The target is an EfeO-type cupredoxin-like domain-containing protein from Alteromonadales, with the sequence: MSRNRLALALCLACAPAIALETRSIVLKNHLFSPQSIVVPARQKIRLVIENQDPAAEEFDSFDLNREKVLFPGRKSVIYIGPLEPGEYSFFGEFSPNTARGVVIAREELHAP

The starting binder is a nanobody, numbered sequentially along its chain: QVQLVESGGGLVQAGDSLRLSCAASGRPSDNAIEGWFRQALGKEREFVAVINRRGDRTYYTDSVKGRFTISRDNAKNTVYLQMNSLKPEDTAVYYCARRDRPSGEHPGHPGAYDYWGQGTQVTVSS

Folding the sequences together gives this model.
């Protein structure tokens, strides 16, 4: 008798969830592109990094406290944050003079 | 404020080992990094090694990989640089450095660090 209303409630529960903020980064010719990535502060962020070079690399960051091997031709996912507002450097451990970048966490503006 | 004091430098022969210490007066934050730089006569200060607060992440300049080891003893608030298989090219004044908060700078850049020791001389004769 209430079973039909339960079915309708399940359909409403299928409303789309808010996805994590995602940023894409490409490593090619020992360079991260883009080198500067703006993210909203104080929320979890998903970084997707594709290594387009023929050799492995390692994403390394003391500011983000993250490291991950980047296999050739593969996409890798790194979760960062929540970050306080500021700048967070990262680099490629095997190409540290060229493979560099920064995550910029900025406070989101909100209407009064 | 925070003071960093290096010790353990000296004159040694090529192939010898030395262990440098960096004692700090102030406790680092959880996100701190601490490192070693060196400056040879007539050259710019160059990066040697860095370690995170927990001690489980390190990074070295290429010329010292496999010979030098950075480590820490948090109970003593001290960071170490174990230098093995020393070469005349390792002759320099060695400085320890610390940064307490993310800087947005590469950890190999001297500008990433807020606090510096006065340095200790290491001389390696052939």
């Amino acid at each position: 008798m209430s079973r039909n209303r339960l079915a309708l409630a399940l359909c409403l529960a299928c409303a789309p969830a808010i996805a994590l903020e995602t940023r894409s980064i490409v490593l090619k010719n020992h360079l991260f592109s883009p080198q500067s990535i703006v993210v909203p502060a104080r929320q979890k962020i998903r970084l997707v990094i594709e290594n387009q070079d023929p050799a492995a690399e390692e994403f390394d960051s003391f500011d983000l406290n993250r490291e991950k091997v980047l296999f050739p031709g593969r996409k890798s996912v790194i979760y960062i944050g929540p970050l306080e507002p500021g700048e967070y450097s990262f680099f490629g451990e095997f190409s540290p003079n060229t493979a560099r970048g920064v995550v910029i966490a900025r406070e989101e503006l909100h209407a009064p | 404020q925070v003071q960093l004091v290096e010790s353990g430098g000296g004159l040694v022969q090529a192939g010898d080992s030395l262990r440098l210490s960096c004692a700090a007066s102030g406790r680092p934050s959880d996100n701190a990094i601490e490192g070693w730089f060196r400056q040879a006569l007539g050259k710019e200060r160059e990066f040697v090694a860095v370690i995170n607060r927990r001690g489980d992440r390190t990074y070295y300049t290429d010329s010292v990989k496999g010979r030098f080891t950075i480590s820490r003893d948090n109970a003593k608030n001290t960071v170490y640089l174990q230098m093995n298989s020393l070469k005349p090219e390792d002759t320099a004044v060695y400085y320890c450095a610390r940064r307490d908060r993310p800087s947005g700078e590469h950890p190999g850049h001297p500008g990433a660090y807020d606090y510096w020791g006065q340095g200790t001389q290491v001389t390696v004769s052939s």

All structures and binding outcomes described here are predicted by computation, and none has been measured.

The first mutant, Glu105Leu/His106Tyr in CDR3, ranks higher than the starting design and becomes the current lead. Position 105 hydrogen-bonds to target Ser89 through its backbone with either side chain. Tyr106 keeps the histidine's contacts with target Phe91 and Arg100 and also reaches Pro96. The larger ring may cover this patch better, although the two mutations cannot be credited separately.

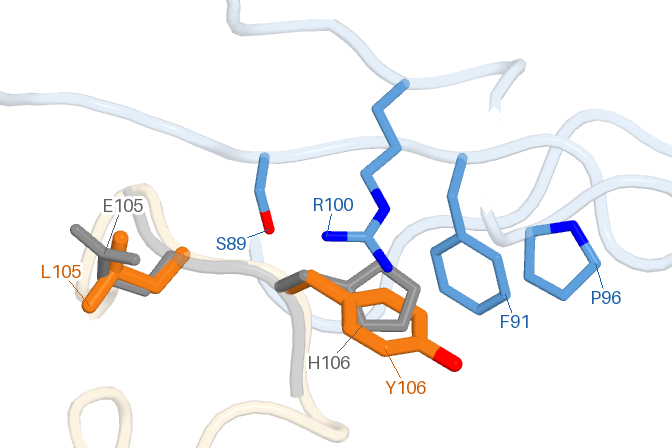
Glu105Leu/His106Tyr beside target Ser89, Phe91, Pro96 and Arg100, with old side chains in gray, new ones in orange and target residues in blue. Only one of the repeated predictions is pictured each time, with dashes for its possible hydrogen bonds; only those that persist from model to model count as bonds in the text.

Arg57Leu/Leu105Glu/Pro107Leu ranks lower than the current lead. In CDR2, Arg57 forms salt bridges with target Asp60 and Glu67 and hydrogen-bonds to the backbone of Ser61 and Arg66, whereas leucine merely rests against Phe62, Asn65 and Glu67. Both mutated CDR3 positions keep their contacts. Losing the arginine's polar network is a plausible cause, despite a new hydrogen bond from binder Asn52 to target Asn65.

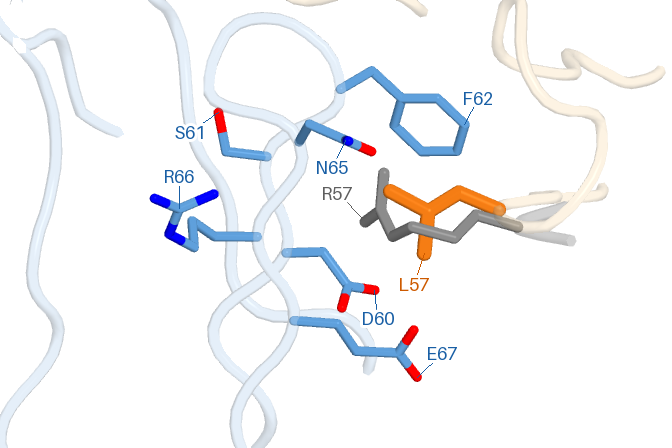
Arg57Leu among target Asp60, Ser61, Phe62, Asn65, Arg66 and Glu67.

Ile33Leu, in CDR1, leaves the ranking about the same and is not kept. Both isomers lie against target Phe62, which appears to accept either aliphatic shape.

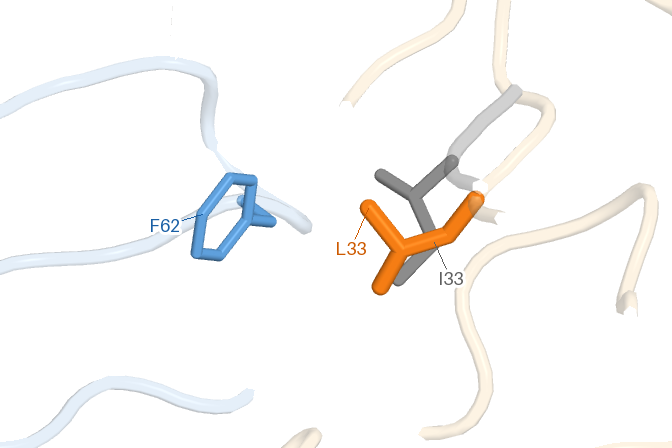
Ile33Leu next to target Phe62.

With Pro102Asn in CDR3, the design ranks far lower. Asparagine touches target Asp63 and Tyr88 just as proline does, so the contacts do not explain the drop. Proline restricts the backbone and may hold the loop in a shape that suits the target.

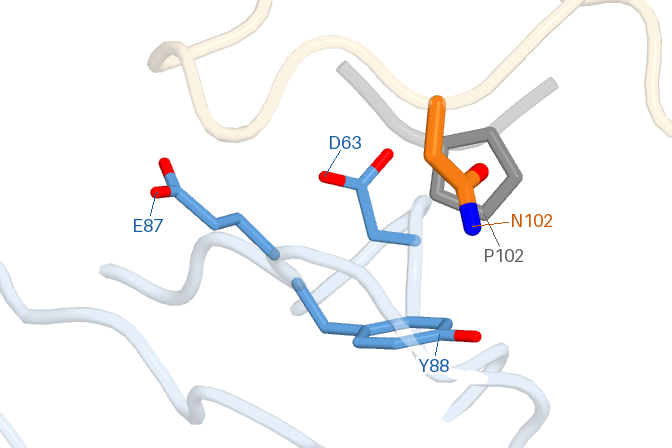
Pro102Asn with target Asp63, Glu87 and Tyr88.

Asn52Asp/Gly104Tyr/Tyr106Gln ranks lower. In CDR2, Asp52 still meets target Phe62 but brings negative charge toward an acidic surface. Tyr104 leans on target Glu87 without the glycine's backbone hydrogen bonds to Asp63 and Glu87, while binder Ser103 gains backbone bonds to target Glu87 and Ser89. Gln106 gives up target Pro96 and bonds to the backbone of Phe90. Any of the three mutations could be responsible.

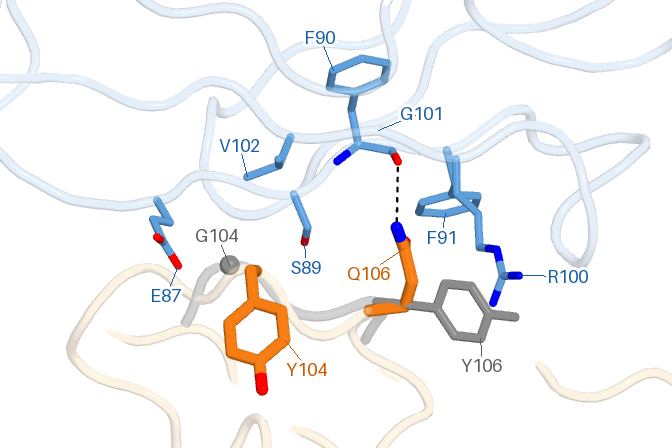
Gly104Tyr/Tyr106Gln near target Glu87, Ser89, Phe90, Phe91 and Arg100.

The CDR2 mutant Arg57Tyr/Tyr59Asn ranks far lower, and it cannot be placed reliably on the target. It removes both the charge that pairs with target Asp60 and Glu67 and the ring that sits against Phe62, Phe91 and Glu93, which probably deprives this loop of its anchors.

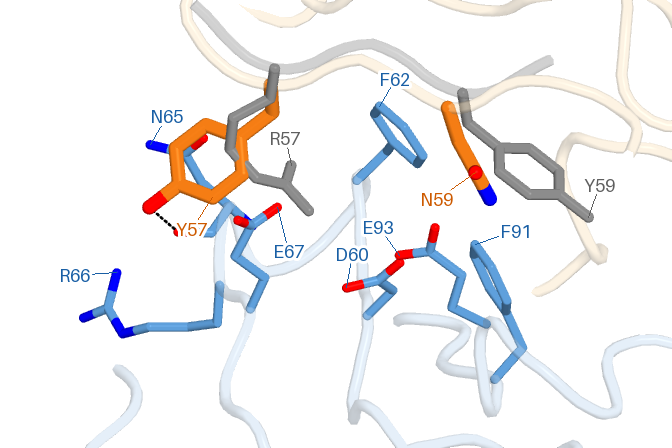
Arg57Tyr/Tyr59Asn with target Asp60, Phe62, Glu67, Phe91 and Glu93.

Tyr59Phe ranks higher and is carried forward. Phenylalanine preserves the contacts with target Phe62, Phe91 and Glu93 and adds Pro96, which the tyrosine does not reach in the preceding lead. Because only a hydroxyl is removed, this largely nonpolar patch seems to prefer a plain aromatic ring.

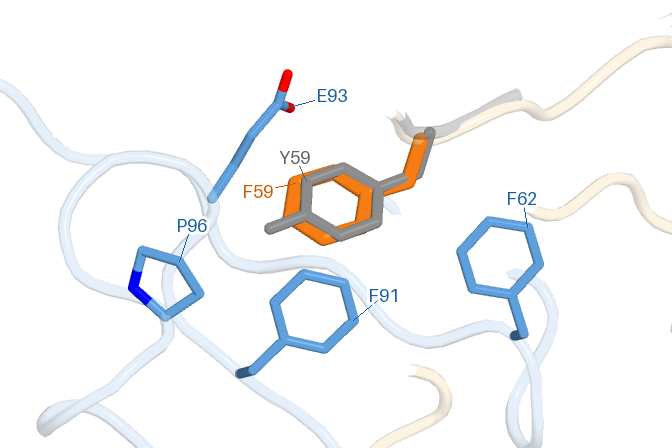
Tyr59Phe against target Phe62, Phe91, Glu93 and Pro96.

Arg99Leu/Gly104Phe, in CDR3, ranks far lower than the new lead and yields no dependable binding geometry. Leucine cannot reproduce the salt bridge from Arg99 to target Asp63, and phenylalanine adds bulk where the glycine backbone bonds to target Asp63 and Glu87. Lost charge pairing, crowding or both may be at work.

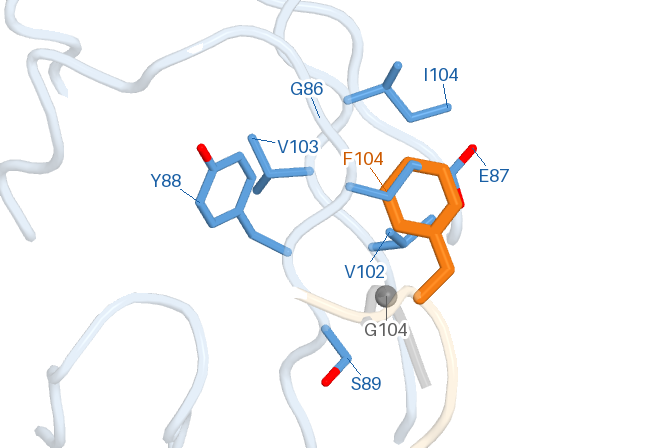
Gly104Phe laid onto the earlier design's pose, near target Glu87, Tyr88, Ser89 and Val102.

The CDR3 triple mutant Pro102Ser/Leu105Ala/Tyr106Met ranks far lower. Ser102 and Ala105 retain the contacts of their predecessors, but Met106 loses target Pro96, and binder Ser103 loses a backbone hydrogen bond to target Asp63. The result fits a need for proline at 102 and a ring at 106, without isolating either.

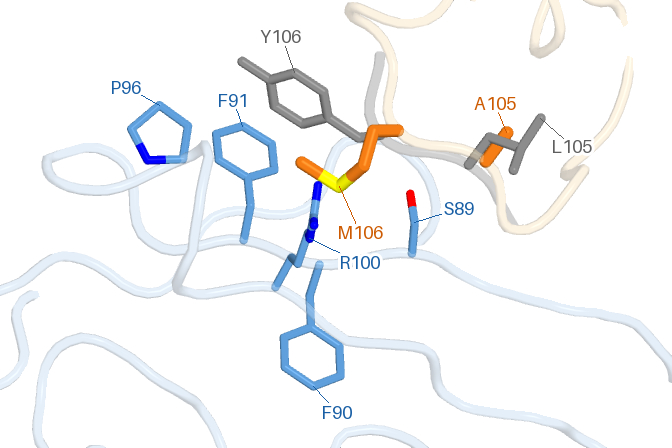
Leu105Ala/Tyr106Met beside target Ser89, Phe91, Pro96 and Arg100.

Introducing Arg57Val/Phe59Gln/Leu105Asn gives a design that ranks far lower, with no trustworthy model of the complex. In the current lead, Arg57 pairs with target Glu67 and hydrogen-bonds to Asn65, which valine cannot do. Glutamine is also likely a poor substitute for the ring against target Phe62 and Phe91. Position 105 bonds through its backbone, so its part is less clear.

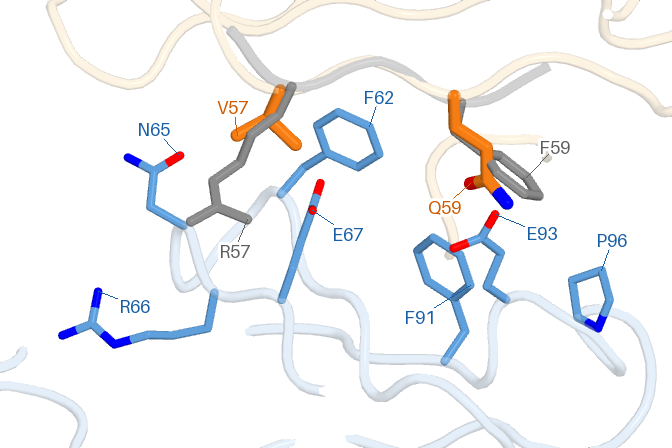
Arg57Val/Phe59Gln with target Phe62, Asn65, Glu67, Phe91 and Pro96.

Ile51Trp/Pro102His ranks far lower. Position 51, in CDR2, only grazes target Phe62 before and after, and His102 stays against target Asp63 and Tyr88. Binder Phe59, however, loses its contact with Phe62. The bulky tryptophan might disturb CDR2, but the drop also matches the other replacements of Pro102.

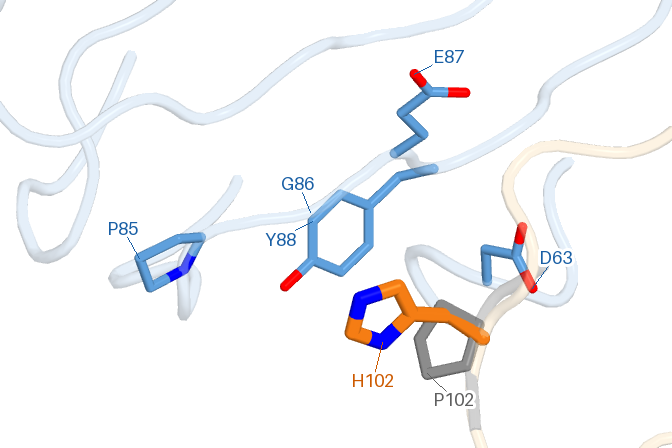
Pro102His near target Asp63, Pro85, Glu87 and Tyr88.

Arg54Ser/Arg101Lys/Gly104Ala ranks higher, and all three mutations enter the current lead. Positions 54 in CDR2 and 101 in CDR3 make no lasting target contact in either form. Ala104 rests on target Glu87 and gives up the glycine's backbone hydrogen bonds, while binder Ser103 now pairs backbone to backbone with target Glu87 and Ser89. Binder Pro107 loses contact with target Phe62. The pairing along the target strand may help, but it also appears in the lower-ranked mutant containing Gly104Tyr, and the two noncontacting mutations may contribute as well.

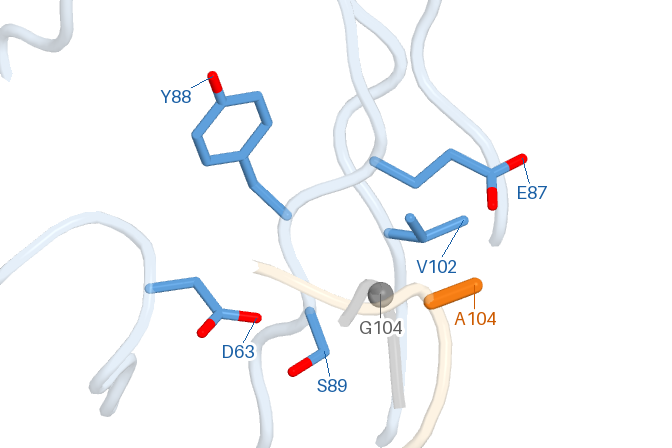
Gly104Ala with target Asp63, Glu87, Tyr88, Ser89 and Val102.

Ala32Ser/Ser103Thr/His109Ser ranks about level with the current lead and is set aside. Positions 32 in CDR1 and 109 in CDR3 have no stable partner on the target, and Thr103 maintains the backbone pairing with target Glu87 and Ser89. Added contacts, from binder Ala104 to target Val102 and from binder Pro107 to target Phe62, bring no evident benefit.

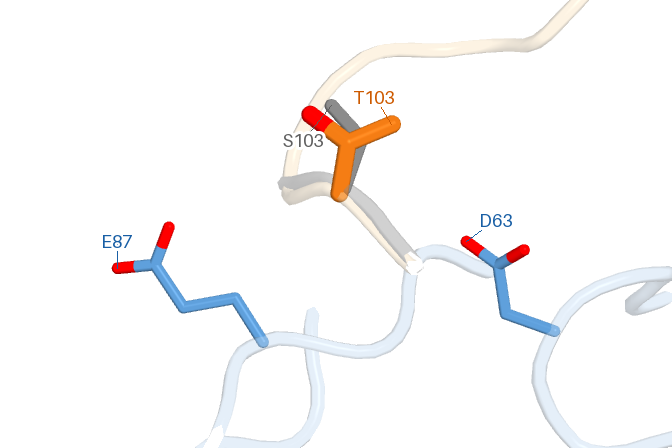
Ser103Thr beside target Asp63 and Glu87.

Ile33Leu, now made in the current lead, again ranks about the same and is not retained. Leucine keeps the contact with target Phe62, and binder Pro107 regains its own contact with that ring, to little apparent effect.

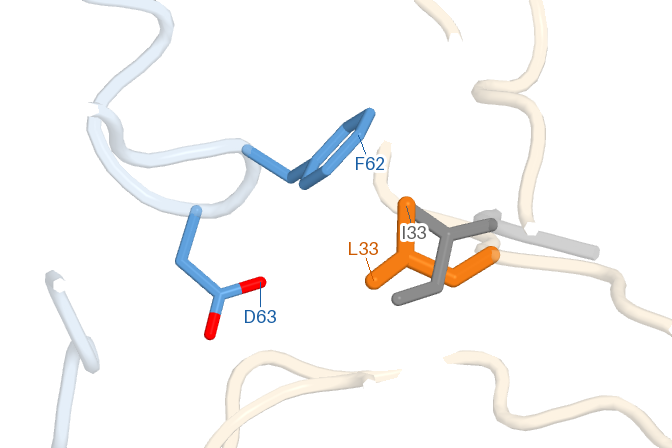
Ile33Leu beside target Phe62 and Asp63.

The single mutation Ser103Arg ranks lower. The backbone hydrogen bonds to target Asp63, Glu87 and Ser89 all persist, so the contacts offer no explanation. Since threonine is tolerated, a long, charged side chain may simply be harder to accommodate here, even with acidic residues nearby.

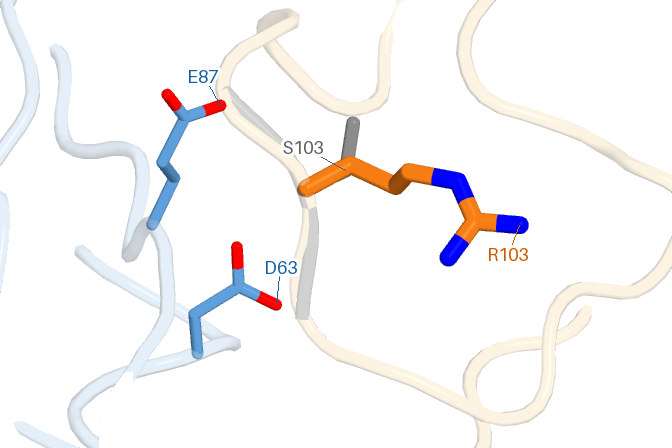
Ser103Arg near target Asp63 and Glu87.

Asp30Ser/Ile33Leu/Arg99Lys leaves the ranking essentially unchanged, and the lead stays as it is. Position 30 in CDR1 has no persistent target contact, Leu33 still meets target Phe62, and Lys99 preserves the salt bridge to target Asp63. This suggests that positive charge at 99 matters more than which basic residue supplies it.

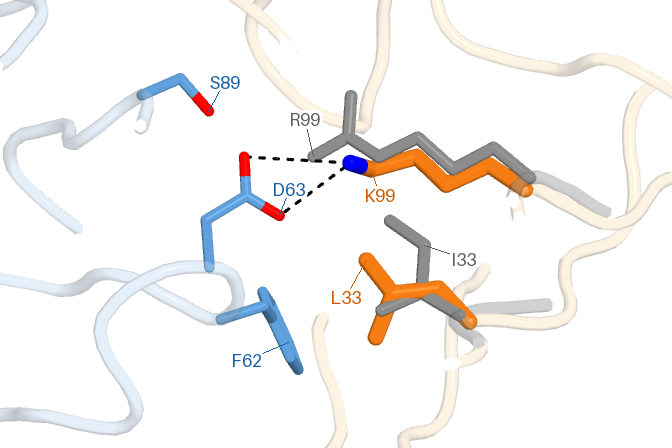
Ile33Leu/Arg99Lys with target Phe62, Asp63 and Ser89.

The best design overall is Arg54Ser/Tyr59Phe/Arg101Lys/Gly104Ala/Glu105Leu/His106Tyr, which ranks far higher than the start and has a confidently predicted interface. Its sequence is: QVQLVESGGGLVQAGDSLRLSCAASGRPSDNAIEGWFRQALGKEREFVAVINRSGDRTFYTDSVKGRFTISRDNAKNTVYLQMNSLKPEDTAVYYCARRDKPSALYPGHPGAYDYWGQGTQVTVSS

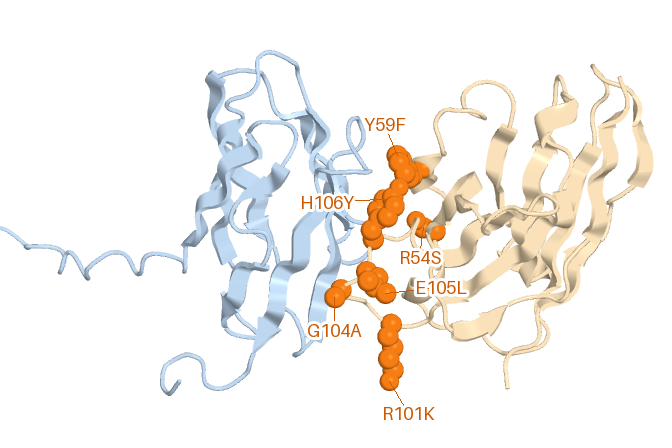
The whole final complex, with the target in pale blue, the binder in pale orange and side chains that differ from the start as orange spheres.

Against this target, the predictions favor a binder that covers the nonpolar patch of Phe62, Phe91 and Pro96 and pairs with the acidic residues around it. On the binder, this means phenylalanine at 59, the only improvement traced to a single mutation, probably tyrosine at 106, and either isoleucine or leucine at 33. It also means arginine at 57 for target Glu67, and arginine or lysine at 99 for target Asp63.

In CDR3, the predictions favor proline at 102 and small residues after it, serine or threonine at 103 and alanine at 104, with the backbone at 103 and 105 hydrogen-bonding along the target strand that carries Glu87 and Ser89. They argue against replacing Pro102, placing arginine at 103, and combinations that remove the charge at 57 or 99, take the ring from 59 or 106, or put an aromatic side chain at 104.